Designing a minibinder against HlyU

The site on HlyU, a transcriptional activator from the Vibrionaceae, poses a problem of mixed chemistry. Greasy helical side chains lie beside strands and a loop that carry both positive and negative charges, so a binder has to cover hydrocarbon without stranding polar groups away from water. The starting design, a 92-residue minibinder, meets this surface with its second and third helices.

Target sequence: MGLFSRLFGSSTATEPTVEPVEYKSFLIYPNSEPDGSQFRIAGKLTKEINGELKEHRFIRSDVISSKANADELMVSKAKVLIDQLGDSLFK

Starting binder sequence: SNEELEKLEKRFEKLKKLIKLLKKIKKYSEGSELLKLLVDEAIEQAKEAMKNPKKYENVKNTIKEIIIVGKKNKNFKKEDKKDIFKELEDLL

A model of the two together, with the target as the first chain:
Amino acid sequence: MGLFSRLFGSSTATEPTVEPVEYKSFLIYPNSEPDGSQFRIAGKLTKEINGELKEHRFIRSDVISSKANADELMVSKAKVLIDQLGDSLFK
Amino acid sequence: SNEELEKLEKRFEKLKKLIKLLKKIKKYSEGSELLKLLVDEAIEQAKEAMKNPKKYENVKNTIKEIIIVGKKNKNFKKEDKKDIFKELEDLL
Repeated sequence: MGLFSRLFGSSTATEPTVEPVEYKSFLIYPNSEPDGSQFRIAGKLTKEINGELKEHRFIRSDVISSKANADELMVSKAKVLIDQLGDSLFK
Repeated sequence: SNEELEKLEKRFEKLKKLIKLLKKIKKYSEGSELLKLLVDEAIEQAKEAMKNPKKYENVKNTIKEIIIVGKKNKNFKKEDKKDIFKELEDLL
């Protein structure tokens, strides 16, 4: 049973809510949250380190009226954080 | 309940102290644009958490980022006779 058949074999089932962006071995999952009539940039950052899946919740005070634009801004800000901290993010 | 009200009041006091400490850290954040941005973000999140207690965890998350970034900043290693980041940890 290969990785492909388990991950993609659920294509007739629900897909993941958010498709991740890979950046420097991190996975960025944008998922901006409703905040009134706007969206607050939010999501999570993950990385597998020493066989463990590490996660960091990413959230900021920025709000944007388009969810797609909020998610794009989240990814951009997450990349800056990853560039500066690397694996230290999960300390 | 009375326990919930006391917990909310303690969070308000912590948030006030946190904002004051973050402003102090900002004074020493020269040379790190990321630290300045994170401090400004945490101040905004603290103000939001004062209005909505459910947002308290957001500010704690950003404070963890500030501590990591701040400990790498040379200005704090040379000028800090007080462990300002220990004060941040104690407020969490």

All structures and outcomes here are computed, with the effect of each sequence change inferred from how a model rates the interface, and none is measured. Every replacement is in the binder, and each trial is built on the running best and compared with it.

Trial 1, K72L, is predicted to improve binding. On the third helix, Lys72 hydrogen-bonds to the target's Ser88, whereas leucine only grazes Ser88 and Leu85. An uncharged side chain may suit the edge of this hydrophobic patch, though such light contact does not fully explain the gain. Leu72 is carried forward.

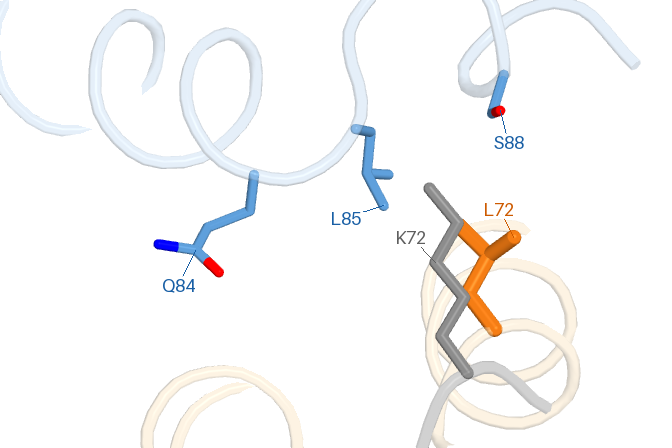
K72L beside the target's Gln84, Leu85 and Ser88, with the old side chain gray, the new one orange and target residues blue. These views use one predicted model apiece and draw its polar contacts as dashes; the text counts only contacts that most of the models share.

Trial 2 makes L34F on the second helix, and predicted affinity is higher. Leucine rests against the target's Gln84, while phenylalanine also reaches Val80 and Leu81. The broader ring probably buries more of the target's nonpolar helical face. Phe34 joins the running best.

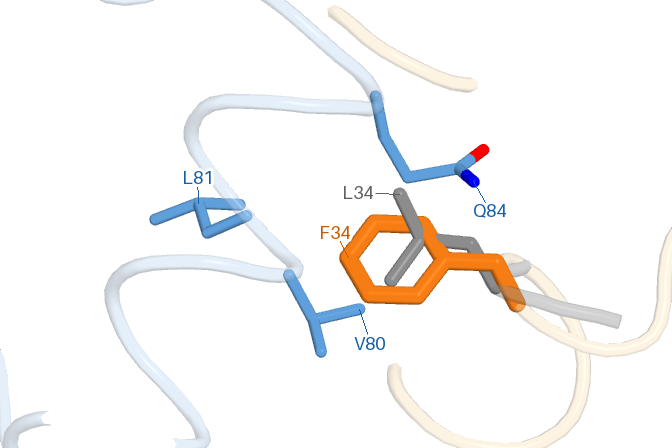
L34F with the target's Val80, Leu81 and Gln84.

With N58D in trial 3, predicted affinity is about the same. This third-helix residue still lies against the target's Ile59 and gains a salt bridge to Arg57. The attraction may only repay the cost of drawing water away from the charges. Asn58 stays.

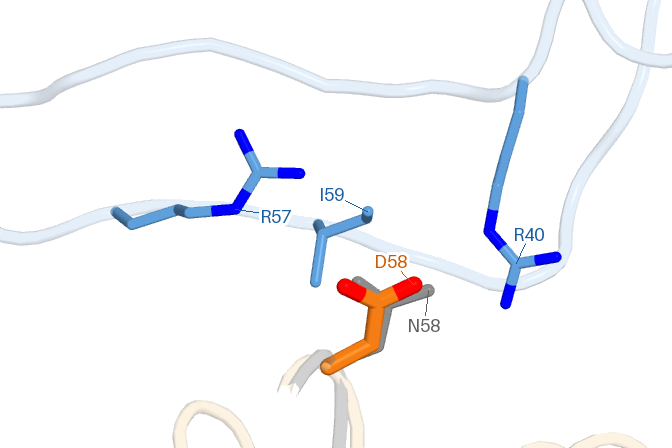
N58D near the target's Arg40, Arg57 and Ile59.

Trial 4, E65R, is predicted to impair binding severely. From the third helix, Glu65 hydrogen-bonds to the target's His56, nestles against His56 and Leu81, and forms a salt bridge with Arg60. Arginine yields no reliable model of the complex, plausibly because it cannot reproduce those polar pairings and brings a positive charge toward Arg60.

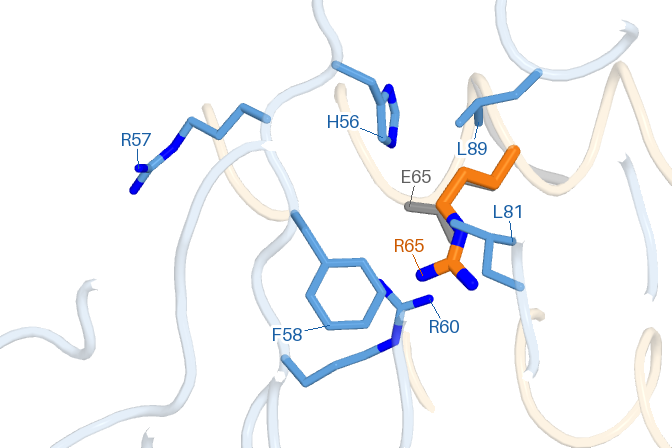
E65R overlaid on the earlier design's pose, around the target's His56, Arg60 and Leu81.

In trial 5, I68N, predicted affinity is far lower. Ile68, one helical turn further on, sits against the target's Leu85, Ser88 and Leu89. With asparagine the binder cannot be placed with confidence. A polar amide is probably a poor substitute for branched hydrocarbon against these leucines.

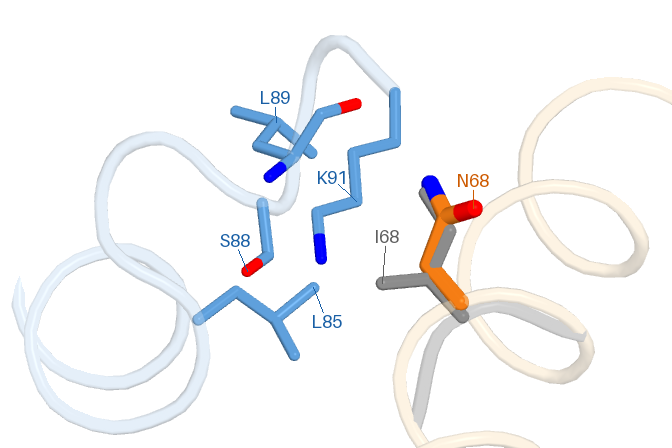
I68N overlaid on the earlier design's pose, near the target's Leu85, Ser88 and Leu89.

Trial 6 combines K55E/E65Q and is predicted to impair binding greatly, leaving the bound arrangement uncertain. In the running best, Lys55 on the third helix pairs with the target's Asp35 while lying near the like-charged Arg40. Glutamate reverses both relationships, and Gln65 lacks the charge to pair with the target's Arg60. Either replacement could be responsible.

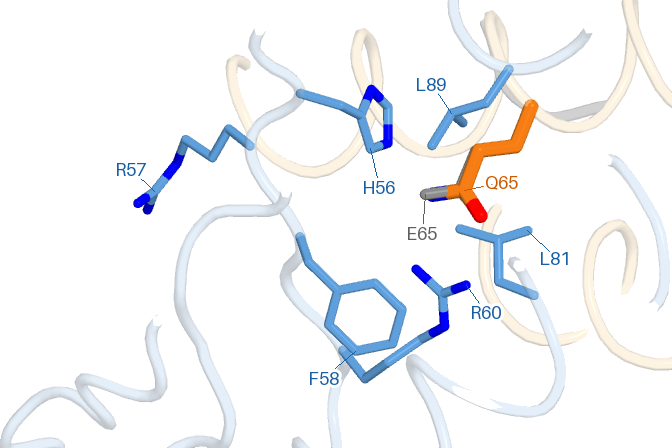
E65Q overlaid on the earlier design's pose, around the target's His56, Arg60 and Leu81.

For E41N, in trial 7, predicted affinity is much lower. Glu41 on the second helix lies against the target's loop at Arg60 and Ser61, hydrogen-bonding to both the side chain and backbone of Ser61, despite the nearby negative charge of Asp62. Asparagine gives no dependable complex, suggesting that a neutral amide holds this loop less well than a carboxylate.

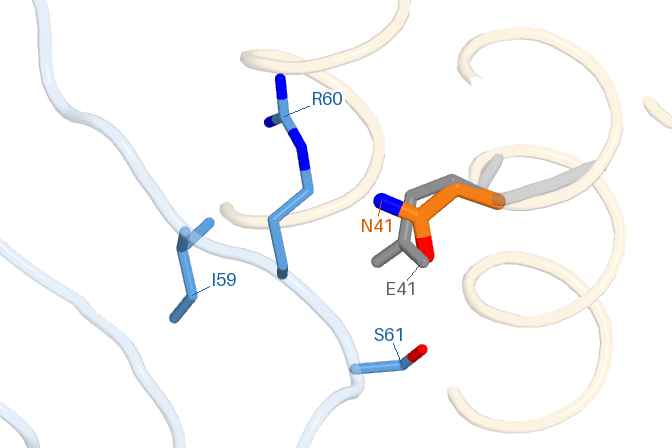
E41N overlaid on the earlier design's pose, beside the target's Ile59, Arg60 and Ser61.

Trial 8, N61D, leaves predicted binding essentially unchanged. Both side chains lean on the target's Arg57 from the third helix, and the aspartate forms no salt bridge with it. A nearby opposite charge seems insufficient in itself, and Asn61 is retained.

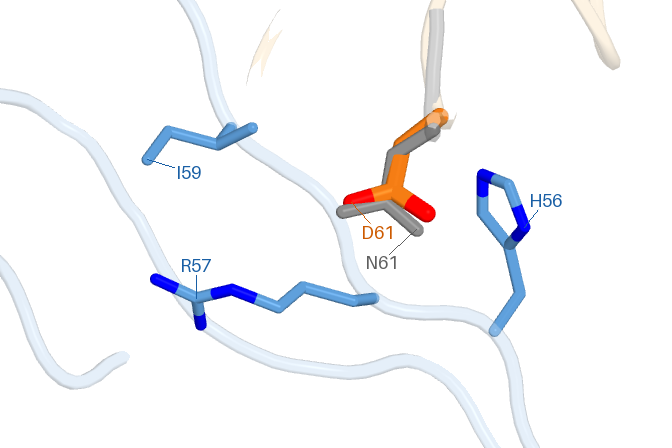
N61D with the target's His56, Arg57 and Ile59.

Trial 9 pairs E44Y/E65R, and predicted affinity is far lower, with no trustworthy placement. Glu44 on the second helix only brushes the target's Ser61. Since E65R alone has a similar effect, this shows only that tyrosine does not make up for it.

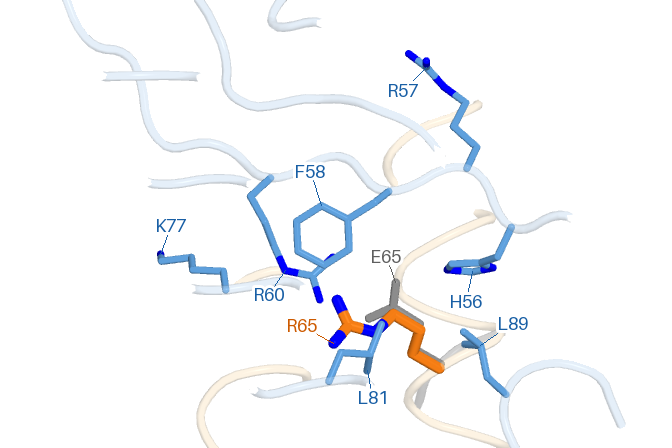
E65R overlaid on the earlier design's pose, near the target's His56, Arg60, Lys77 and Leu81.

L38N, in trial 10, is predicted to impair binding markedly. Old and new side chains on the second helix make only glancing contact with the target's Arg60, while the binder's Asn61 loses its contact with Arg57. These small changes hardly explain the drop. Leucine may support the binder's own helices, a role for which polar asparagine is ill suited.

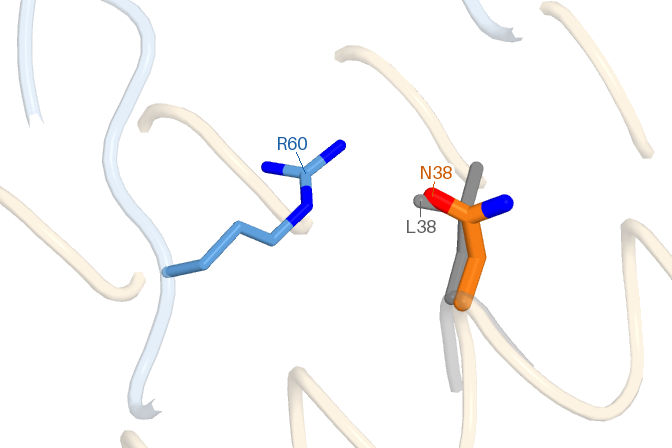
L38N beside the target's Arg60.

Trial 11 introduces E65M, and predicted affinity is much lower. Methionine could in principle lie against the target's Leu81, but it cannot replace glutamate's polar bonds to His56 and Arg60. No convincing complex emerges, so a flexible hydrophobic chain appears not to be enough.

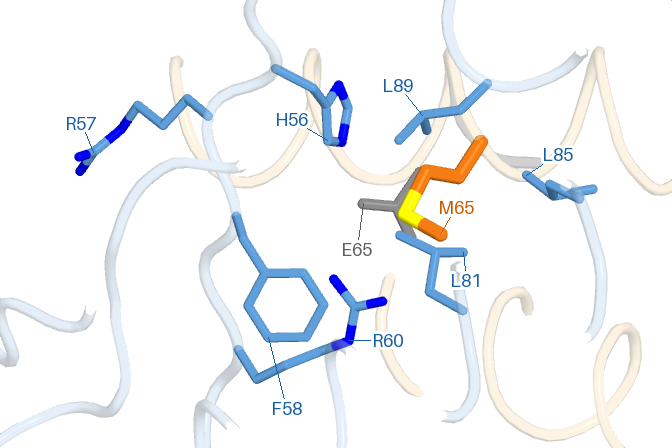
E65M overlaid on the earlier design's pose, among the target's His56, Arg60, Leu81 and Leu85.

Trial 12, E65D, is predicted to impair binding severely, and the binder's placement is uncertain. Aspartate keeps the charge but is one methylene shorter. Engaging the target's His56 and Arg60 together probably takes glutamate's reach as well as its carboxylate.

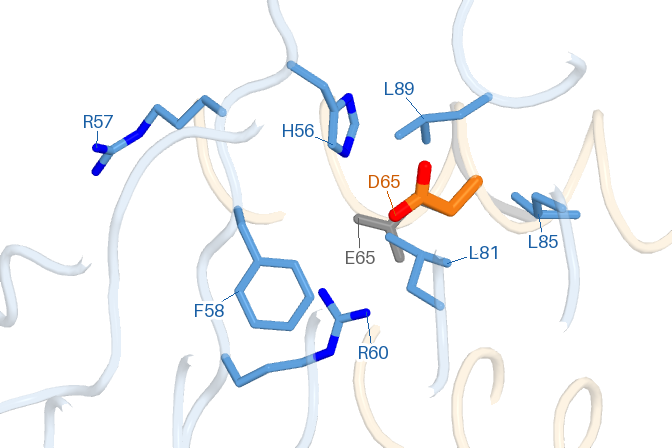
E65D overlaid on the earlier design's pose, among the target's His56, Arg60, Leu81 and Leu85.

With E41H in trial 13, predicted affinity is far lower and no reliable complex forms in the model. Histidine's bulkier, mostly neutral ring probably cannot reproduce glutamate's hydrogen bonds to the target's Ser61. Like asparagine, it lacks a carboxylate.

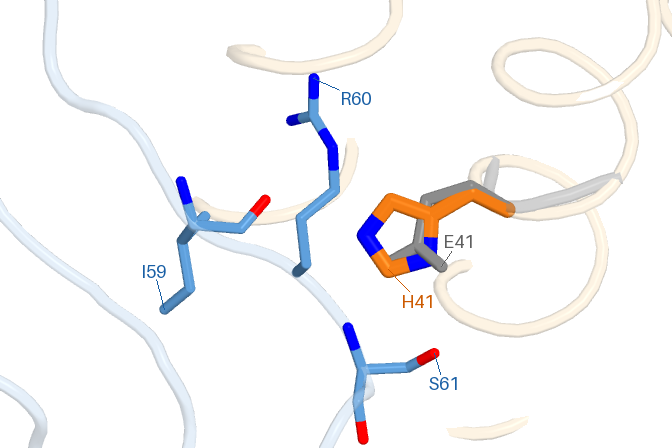
E41H overlaid on the earlier design's pose, beside the target's Ile59, Arg60 and Ser61.

Trial 14, E41D/T62I, is predicted to improve binding. Asp41 preserves glutamate's loop contacts, including the hydrogen bonds to the target's Ser61. On the third helix, Thr62 only skims the target's Ile59 and Arg60, whereas isoleucine settles against Arg60, as the binder's Gln45 now does too. A snugger fit around that arginine may explain the gain, but neither replacement can be credited separately. Both are carried forward.

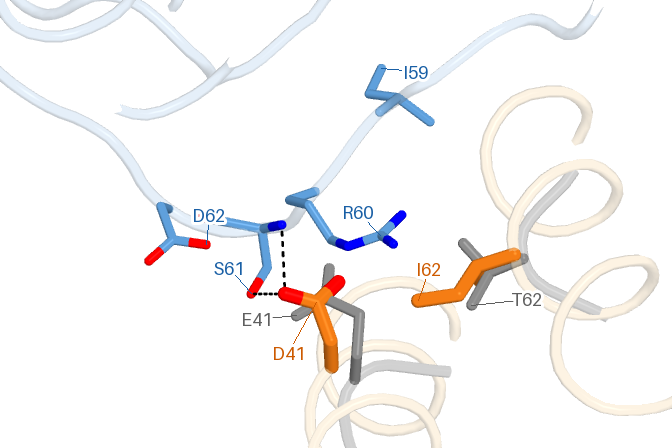
E41D/T62I with the target's Ile59, Arg60, Ser61 and Asp62.

After L37S/E44K in trial 15, predicted affinity is much the same. Both positions are on the second helix. Neither leucine nor serine at 37 keeps steady contact with the target, and Lys44 meets the target's Ser61 more fully than glutamate does, without evident benefit. The pair is not kept.

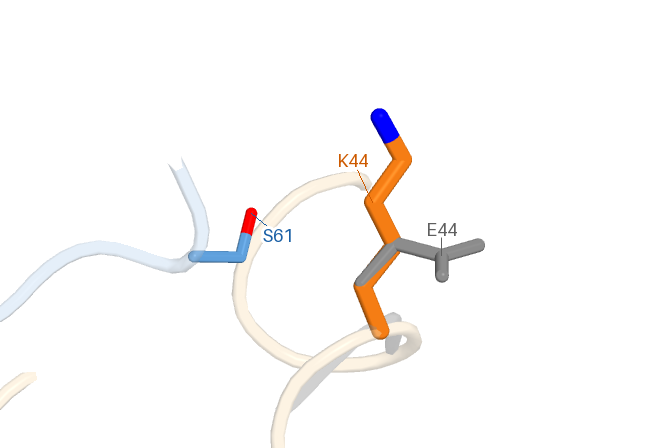
E44K beside the target's Ser61.

Trial 16, E65D/I68F, is predicted to impair binding greatly, with no credible bound arrangement. It shortens the acid facing the target's His56 and Arg60 and enlarges the side chain facing Leu85 and Leu89. E65D is already damaging alone, so the fit of phenylalanine remains unknown.

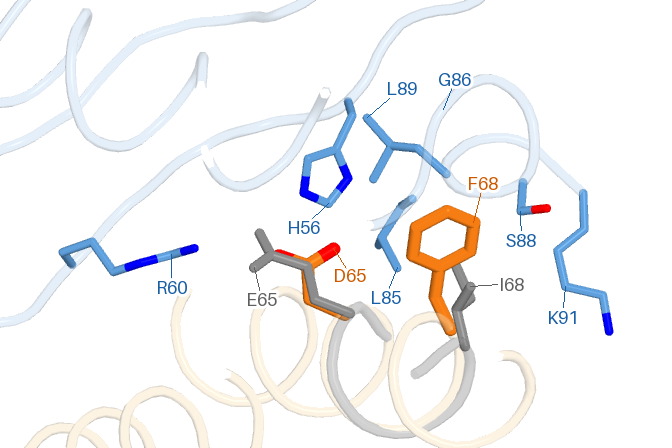
E65D/I68F overlaid on the earlier design's pose, near the target's His56, Arg60, Leu85 and Leu89.

Trial 17 makes Q45R/N61E, and predicted affinity is far lower, without a dependable model of the complex. Gln45 on the second helix hydrogen-bonds to the backbone of the target's Ile59 and lies against Arg60 and Ser61. Arginine could break that bond and repel Arg60, but the longer Glu61, facing the target's Arg57, may also contribute.

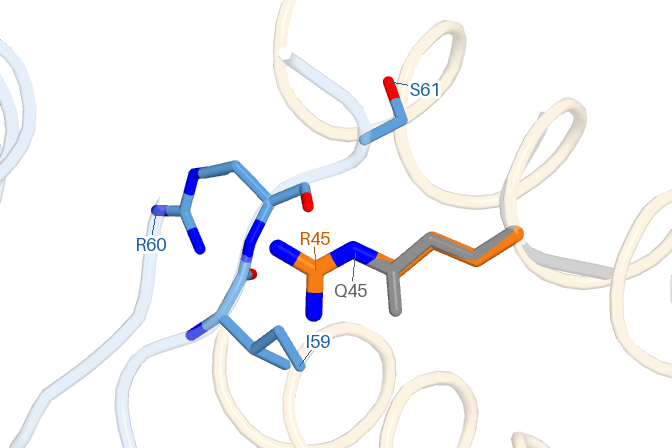
Q45R overlaid on the earlier design's pose, beside the target's Ile59, Arg60 and Ser61.

E48A/V69A, in trial 18, has little effect on predicted binding. Ala48 on the second helix gives up a salt bridge to the target's Arg40, and Ala69 on the third only grazes Leu85, which valine meets firmly. Elsewhere, the binder's Gln45 loses contact with Arg60, while its Lys64 gains a hydrogen bond to the backbone of the target's Leu89. The lost contacts may be minor or compensated. The running best stands.

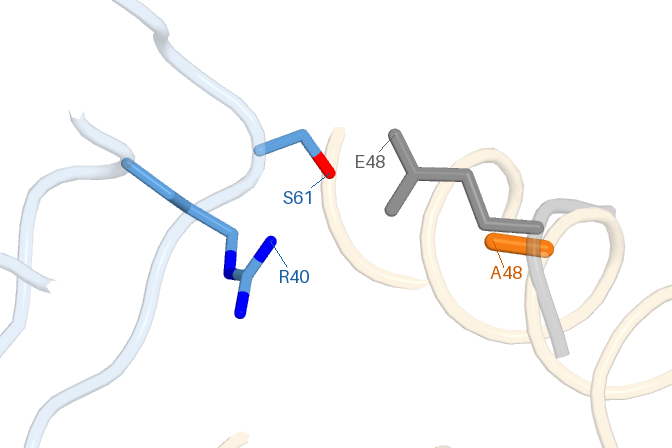
E48A with the target's Arg40 and Ser61.

Trial 19, N61S/I62E, leaves predicted affinity about level. Ser61 of the binder keeps contact with the target's Arg57 and adds a hydrogen bond to its backbone, and the binder's Asn58 also bonds to that arginine. Glu62 retains isoleucine's contact with the target's Arg60 and adds a salt bridge. Desolvation may offset these new polar bonds, and neither replacement is kept.

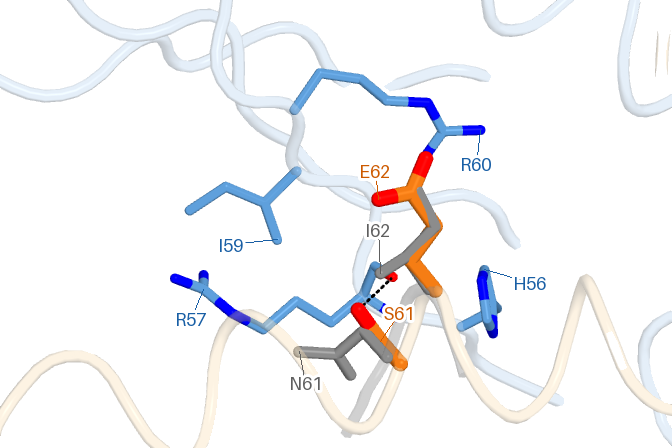
N61S/I62E with the target's His56, Arg57, Ile59 and Arg60.

The best design overall comes from trial 14 and carries L34F/E41D/T62I/K72L. Its interface is modelled with confidence, and its predicted affinity is far higher than that of the start.

Final binder sequence: SNEELEKLEKRFEKLKKLIKLLKKIKKYSEGSEFLKLLVDDAIEQAKEAMKNPKKYENVKNIIKEIIIVGKLNKNFKKEDKKDIFKELEDLL

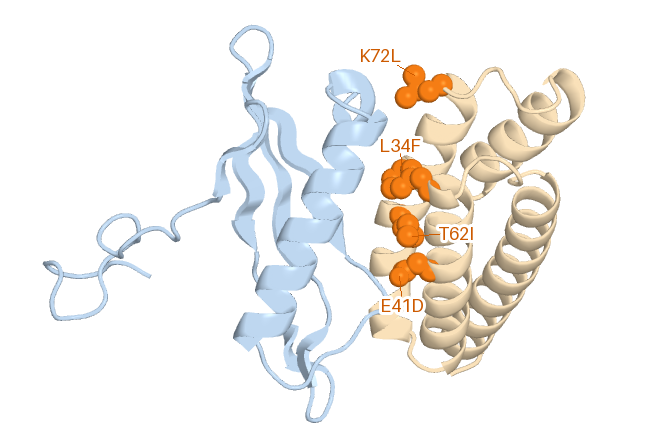
The whole final complex, with the target pale blue, the binder pale orange and side chains that differ from the start as orange spheres.

The predictions favor a binder with precisely placed acids beside a hydrophobic patch. Position 65 calls for glutamate to engage the target's His56 and Arg60, as reversing its charge, making it nonpolar and shortening it all fare badly. Position 41 calls for a carboxylate at the target's Ser61, either glutamate or, alongside Ile62, aspartate, and asparagine and histidine are best avoided. Against the target's helical face, the predictions favor phenylalanine at 34, isoleucine at 68 and leucine at 72. Asparagine is disfavored at 68, and also at 38, where leucine is worth keeping despite its slight contact.

Keeping the binder's Gln45 and Lys55 is prudent, although neither is tested alone. Its positions 37, 44, 48, 58, 61, 62 and 69 accept some changes, mostly tested in pairs, but extra salt bridges to the target's Arg57 or Arg60 bring no predicted gain in these trials. The models favor preserving the acids at 41 and 65 while improving the nonpolar fit around them.